Side-chain substitutions in a minibinder against an OmpR/PhoB-type domain

A lysine on a target loop, touched by a phenylalanine, a tryptophan and a leucine of the starting binder, was the landmark of this site. The target was a bacterial OmpR/PhoB-type domain-containing protein, and its partner a 67-residue minibinder with five strands.

Target: MLILTFEDSEEEILNHIISCVNTGARAFQVIENAKTNLSFNGLEIDNINRLVRKQKQEIDLTFTEFEILYLLANNLGRVFSKEQIYDIVWKESYSGDYNIVMSHIRNLREKIEDNPSKPIYIQTVWGVGYRFNKNLSSGL

Starting binder: SNPGDEKRTIRFTVRLKSGEILDITITIITDENGNERIFIKIVREDGSVLWVIIYVTEDSVTVYKLN

Predicted starting complex, target first:
């Protein structure tokens, strides 16, 4: 049920679409990429300049590695499945091998974790997905 | 998409009161349990793109506004 209308703004269009799917008493939330700078135990993430530093040293991440890191770190403690990470980072419905997400996570860990075998930043929640550790001290 | 998923794509344009034309693509993926993943792409006249992803379950609606 989509209606072509003249609207005052793109936000009004989005609100109409959301109203079409949110019918009834459901838990509702909106998540936005709002934070520009994040810092956790010496890992610094600058979303404006797309820069990552570990112990004040710049770390070269691929576009995809940065997008995954920022997604997780911006949503501290939220668990994302491989499917959700793919959807959000690639911005398309999955049509291939979700294992590509696992490969990017492995490469990301090799670059940012002190011990990739025992990661402290990007945690696996077995059977569910991945999350950024919510127990890290900000700015320390 | 996974086997058993249904996929529907809807494309349309909208003219805002400012005169700007937006190109909108909505892709809806519904799994066997009726859960939906909705991908919304809004292309502005300057070429910039707004992505929105909506996850709908029986109990929840979660909206990710990207960019």
């Amino acid at each position: 049920m989509l209606i072509l209308t003249f609207e005052d703004s793109e936000e009004e269009i989005l609100n109409h679409i959301i109203s079409c799917v949110n019918t009834g008493a459901r838990a509702f939330q909106v998540i936005e990429n709002a934070k520009t700078n994040l810092s956790f135990n010496g890992l610094e993430i600058d979303n404006i300049n797309r820069l990552v530093r570990k112990q004040k040293q710049e770390i070269d991440l691929t576009f995809t590695e940065f997008e995954i890191l920022y997604l997780l770190a911006n949503n501290l403690g939220r668990v994302f499945s491989k499917e959700q990470i793919y959807d959000i980072v690639w911005k398309e419905s999955y049509s291939g091998d979700y294992n590509i997400v696992m490969s990017h996570i492995r490469n990301l860990r090799e670059k940012i974790e002190d011990n990739p075998s025992k990661p402290i930043y990007i945690q696996t929640v077995w059977g569910v997905g991945y999350r950024f550790n919510k127990n890290l001290s900000s700015g320390l | 998409s996974n086997p058993g998923d249904e996929k529907r794509t809807i494309r349309f344009t909208v003219r805002l009161k400012s005169g700007e034309i937006l190109d909108i693509t909505i892709t809806i993926i519904t799994d066997e349990n009726g859960n939906e993943r909705i991908f919304i792409k809004i292309v502005r006249e300057d070429g910039s793109v707004l992505w929105v992803i909506i996850y709908v379950t029986e109990d929840s609606v979660t909206v990710y506004k990207l960019n």

Every structure, and every verdict on whether binding rose, fell or held steady, came from computation rather than experiment. Each mutant was made from the current lead, initially the starting binder, and compared with it. All substitutions were in the binder.

Thr62→Asn + Leu66→Lys gave a large predicted loss. Binder Thr62, on strand 5, had rested against target Gln29, and Leu66, just beyond that strand, against target Ile88 and Lys91. The mutant could not be placed reliably. A positive charge beside Lys91 may have been unfavorable, although the two substitutions were not separated.

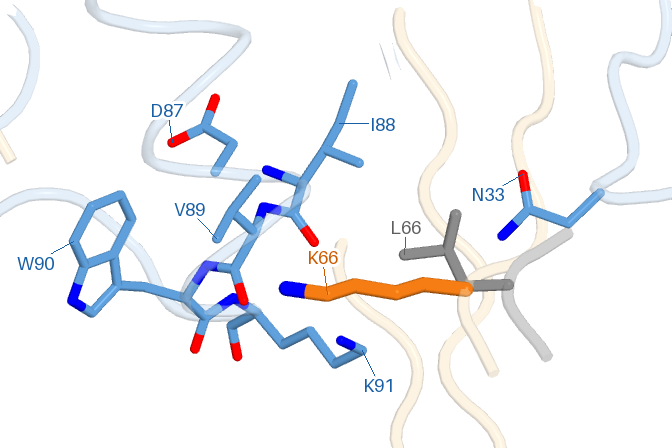
Leu66→Lys overlaid on the earlier pose near target Ile88 and Lys91, with the old side chain gray, the new one orange and target residues blue. Here and below, any dashes link polar atoms that lie close in one sampled model; the discussion ignores those that don't recur across predictions.

Leu16→Phe + Asp59→Glu was predicted to bind more tightly and became the current lead. On binder strand 1, leucine had touched target Glu7 and Ser9, whereas phenylalanine reached Asp8, Ser9 and Ile13. Binder loop residue 59 kept its backbone hydrogen bond to target Ala27, while binder Lys17 lost one to Glu7. The ring's hydrophobic contact with Ile13 was a plausible, unproven source of the gain.

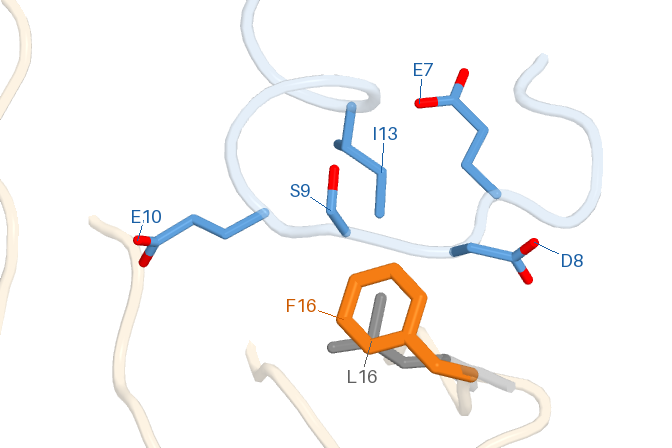
Leu16→Phe beside target Glu7, Asp8, Ser9 and Ile13.

Ser1→Asp was predicted to be very harmful. The binder's first residue had shared a backbone hydrogen bond with target Ser93, and the mutant yielded no dependable complex. That contact did not explain such sensitivity to the side chain.

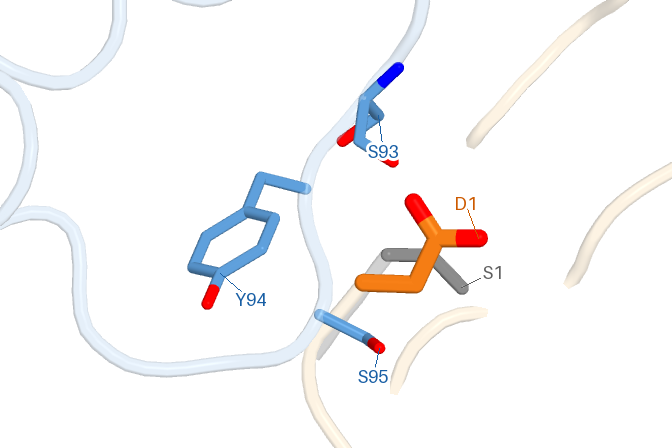
Ser1→Asp overlaid on the earlier pose near target Ser93, Tyr94 and Ser95.

The Val52→Phe + Leu66→Ile mutant was expected to be a much weaker binder. Valine on binder strand 4 had fitted against target Leu14, and no convincing arrangement emerged after the change. The ring may have crowded that helix, or the β-branched isoleucine may have suited target Ile88 and Lys91 poorly.

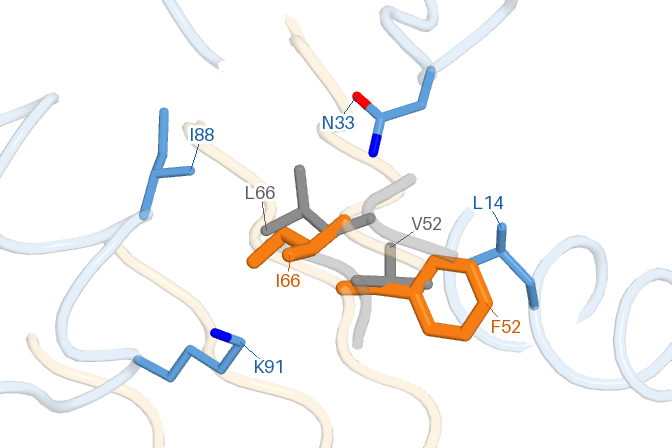
Val52→Phe + Leu66→Ile with target Leu14, Ile88 and Lys91.

A large predicted loss followed Phe39→Lys + Thr62→Leu. Phenylalanine on binder strand 3 had lain across target Asp87, Lys91, Glu92 and Ser93, and threonine against target Gln29. The new contacts were uncertain. A flexible, charged chain probably replaced the broad ring poorly, though the leucine could also have contributed.

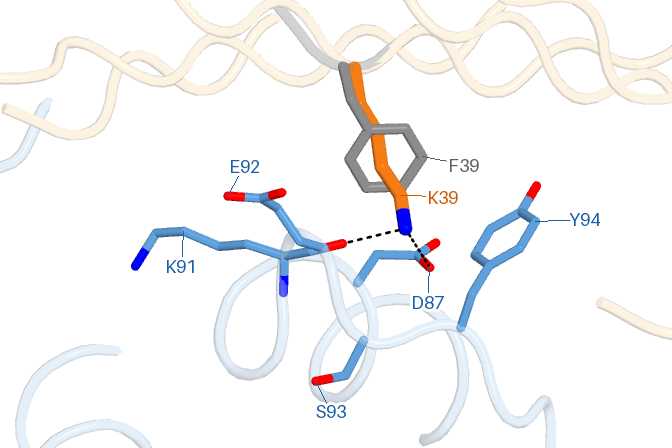
Phe39→Lys among target Asp87, Lys91, Glu92 and Ser93.

Glu58→Gln + Leu66→Gln was predicted to bind more weakly. Binder loop residue 58 only grazed target Arg26 in either form. Binder Gln66 formed a hydrogen bond to target Glu67 but gave up the packing against Ile88 and Lys91, suggesting that a polar contact did not repay the lost hydrophobic one.

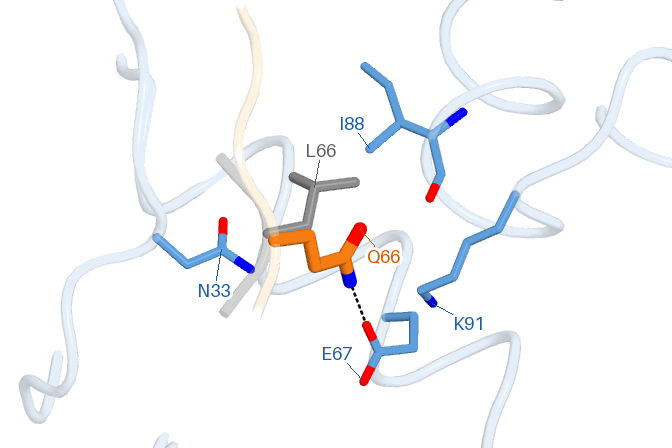
Leu66→Gln with target Glu67, Ile88 and Lys91.

For Glu58→Gly + Leu66→Thr, the predicted loss was large, and no trustworthy pose was found. Glycine may have loosened the binder loop, while the short, polar threonine may have covered target Ile88 and Lys91 less well than leucine.

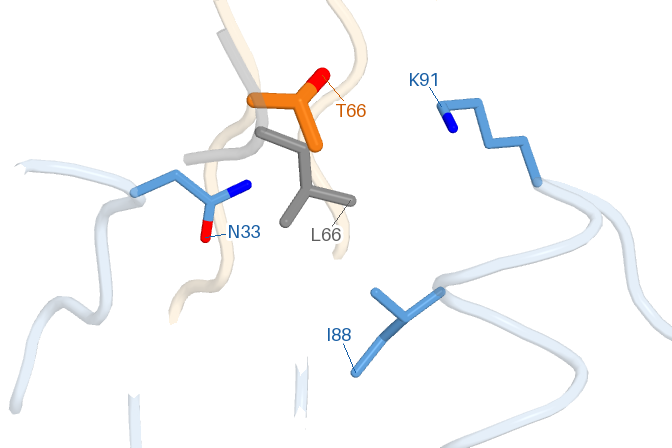
Leu66→Thr near target Asn33, Ile88 and Lys91.

Phe39→His was expected to make a far weaker binder. Its position on the target could not be established. Histidine is aromatic but smaller and more polar, so the surface formed by target Asp87 and Lys91 to Ser93 seemed to prefer a nonpolar ring, consistent with the earlier lysine mutant.

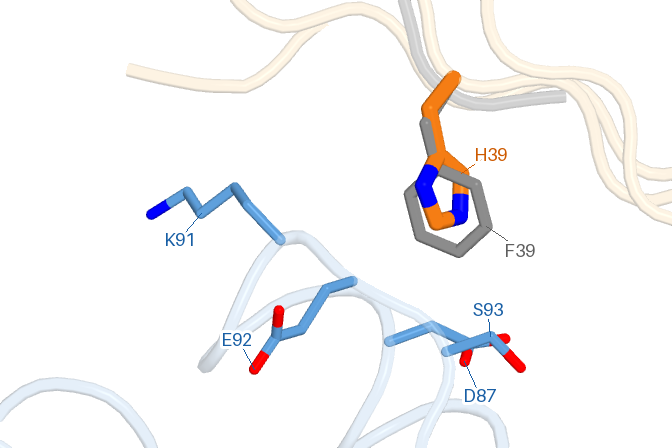
Phe39→His overlaid on the earlier pose beside target Asp87, Lys91, Glu92 and Ser93.

Together, Phe16→Lys + Lys65→Leu were predicted to be very harmful. The first removed the ring from target Ile13, and the second replaced a strand 5 side chain that had touched target Leu14, Val30 and Glu32. With no reliable complex to inspect, either could have been responsible.

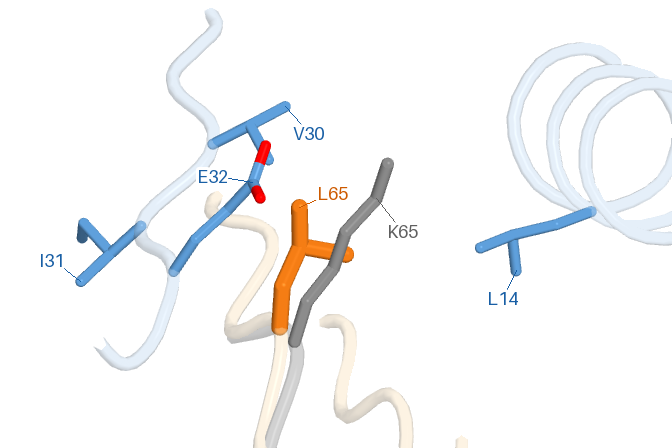
Lys65→Leu overlaid on the earlier pose near target Leu14, Val30, Ile31 and Glu32.

Thr13→Ile + Leu50→Arg brought a predicted gain, and both substitutions were carried forward. Binder residue 13, on strand 1, had no persistent target contact before or after. On strand 4, leucine had merely brushed target Glu10 and Leu14, but arginine formed salt bridges with Glu10 and Glu11. Matching the charge of this acidic helix was the likelier explanation.

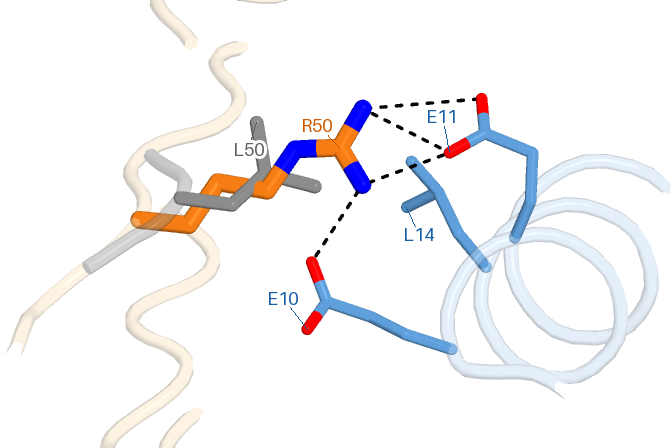
Leu50→Arg beside target Glu10, Glu11 and Leu14.

With Arg50→His, the binder was predicted to bind more weakly. Histidine, shorter and mostly uncharged, lost the salt bridges to target Glu10 and Glu11. New contacts between binder strand 1 and target Leu4 and Phe6 apparently did not compensate, which supported a role for the arginine itself.

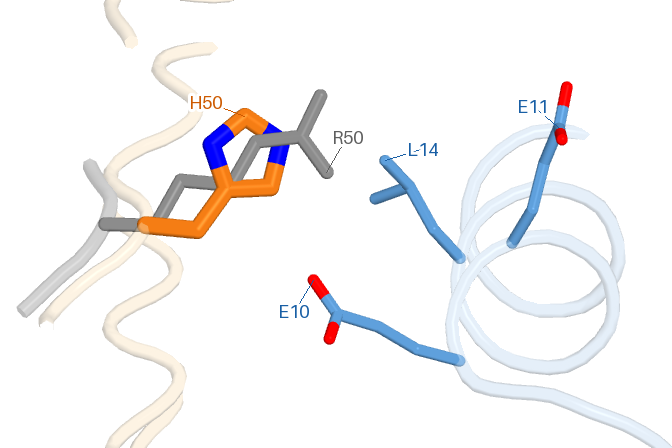
Arg50→His beside target Glu10, Glu11 and Leu14.

Tyr64→Phe produced a large predicted gain and became the current lead. Both rings, on binder strand 5, nestled against target Ile31, Phe80 and Ile88. Removing the hydroxyl sacrificed a hydrogen bond to target Arg78. Holding a polar group in such hydrophobic surroundings may have cost more than that bond returned.

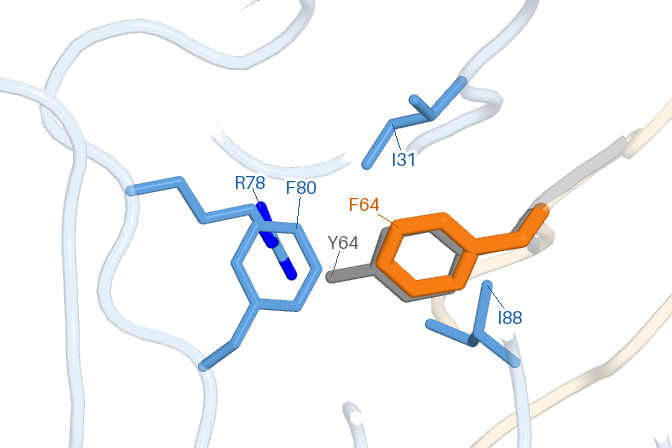
Tyr64→Phe among target Ile31, Arg78, Phe80 and Ile88.

Arg50→Lys + Thr57→Val was predicted to bind much more weakly. Lysine kept the charge but not the salt bridges to target Glu10 and Glu11, perhaps for want of arginine's reach and forked tip. Valine, on binder strand 4, lost threonine's faint contact with target Arg26 and may have shared the blame.

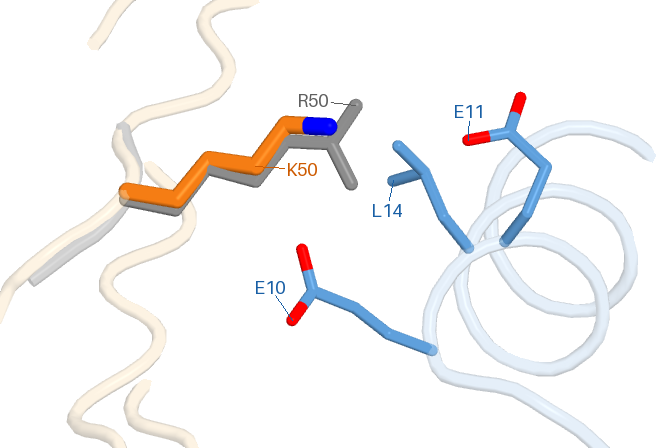
Arg50→Lys beside target Glu10, Glu11 and Leu14.

The double reversion Phe16→Leu + Arg50→Leu caused a large predicted loss. Binder Leu16 no longer reached target Asp8 or Ile13, and binder Leu50 leaned on target Glu10 without a charge to pair with it. Binder Lys17 gained bonds to target Glu7 and Asp8, evidently too little in exchange.

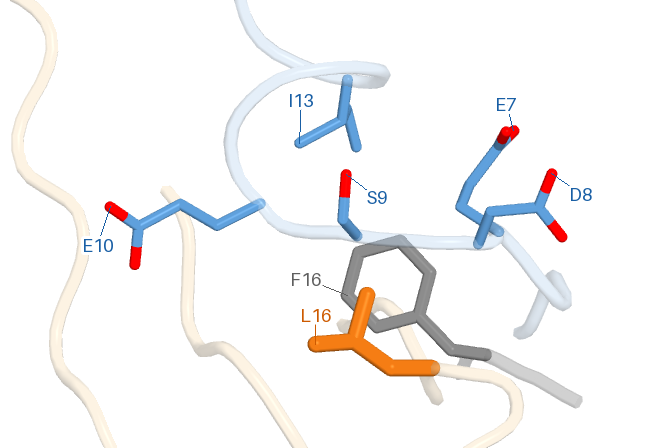
Phe16→Leu beside target Glu7, Asp8, Ser9 and Ile13.

The Tyr55→Glu + Ser60→Asn mutant was expected to be a far weaker binder. Tyrosine on binder strand 4 had lain against target Gln84 and hydrogen-bonded to Asp87, whereas glutamate made no lasting contact. Binder residue 60, on strand 5, still only skimmed target Arg26 and Ala27. The binder shifted, and its Arg37 and Phe39 lost touch with Asp87, possibly because that aspartate repelled the new glutamate.

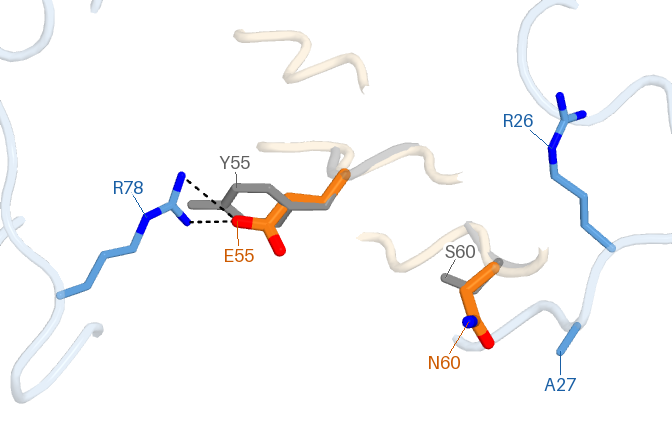
Tyr55→Glu + Ser60→Asn, with the old binder overlaid on the new pose, near target Arg26, Ala27 and Arg78.

Ile29→Lys + Arg37→Tyr was predicted to be very harmful. On binder strand 2, residue 29 exchanged a marginal contact with target Ser93 for one with Tyr98. On strand 3, arginine's salt bridge to target Asp87 gave way to a glancing touch from tyrosine. Losing that charge pair was the more probable cause.

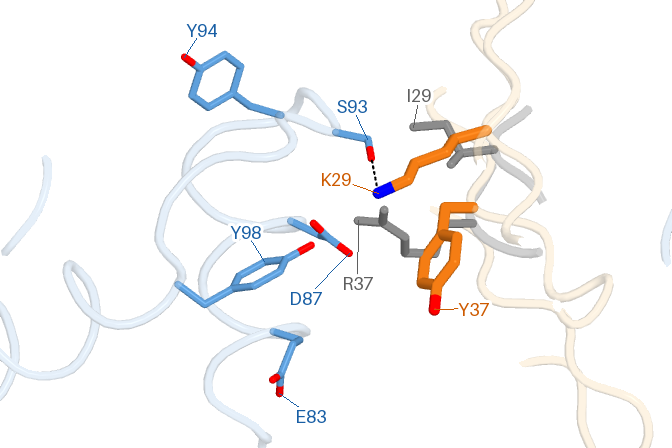
Ile29→Lys + Arg37→Tyr with target Asp87, Ser93 and Tyr98.

The best design overall carried Thr13→Ile + Leu16→Phe + Leu50→Arg + Asp59→Glu + Tyr64→Phe. Its interface was modelled with confidence, and it was predicted to bind far more tightly than the starting binder.

Final binder: SNPGDEKRTIRFIVRFKSGEILDITITIITDENGNERIFIKIVREDGSVRWVIIYVTEESVTVFKLN

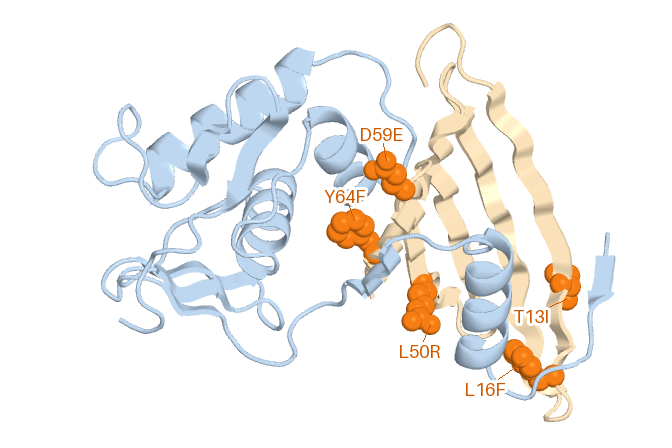
The final complex, with the target pale blue, the binder pale orange and side chains that differ from the start as orange spheres.

The predictions favored a binder whose strand 5 and preceding loop paired with the target backbone from Ala27 to Ile31, supported by nonpolar side chains. Binder Phe64 against target Ile31, Phe80 and Ile88, and binder Phe39 across the target's Lys91 loop, had the clearest support. Evidence for binder Phe16 near target Ile13, and for binder Leu66 near target Ile88, came only from paired substitutions. The target's acidic residues were best met by arginine, at binder position 50 for Glu10 and Glu11 and at 37 for Asp87, which also hydrogen-bonded to binder Tyr55. The predictions argued against histidine at binder position 39, a ring hydroxyl at 64, shorter side chains at 50, aspartate at 1 and, less certainly, glutamate at 55 or any of the tested replacements for Leu66.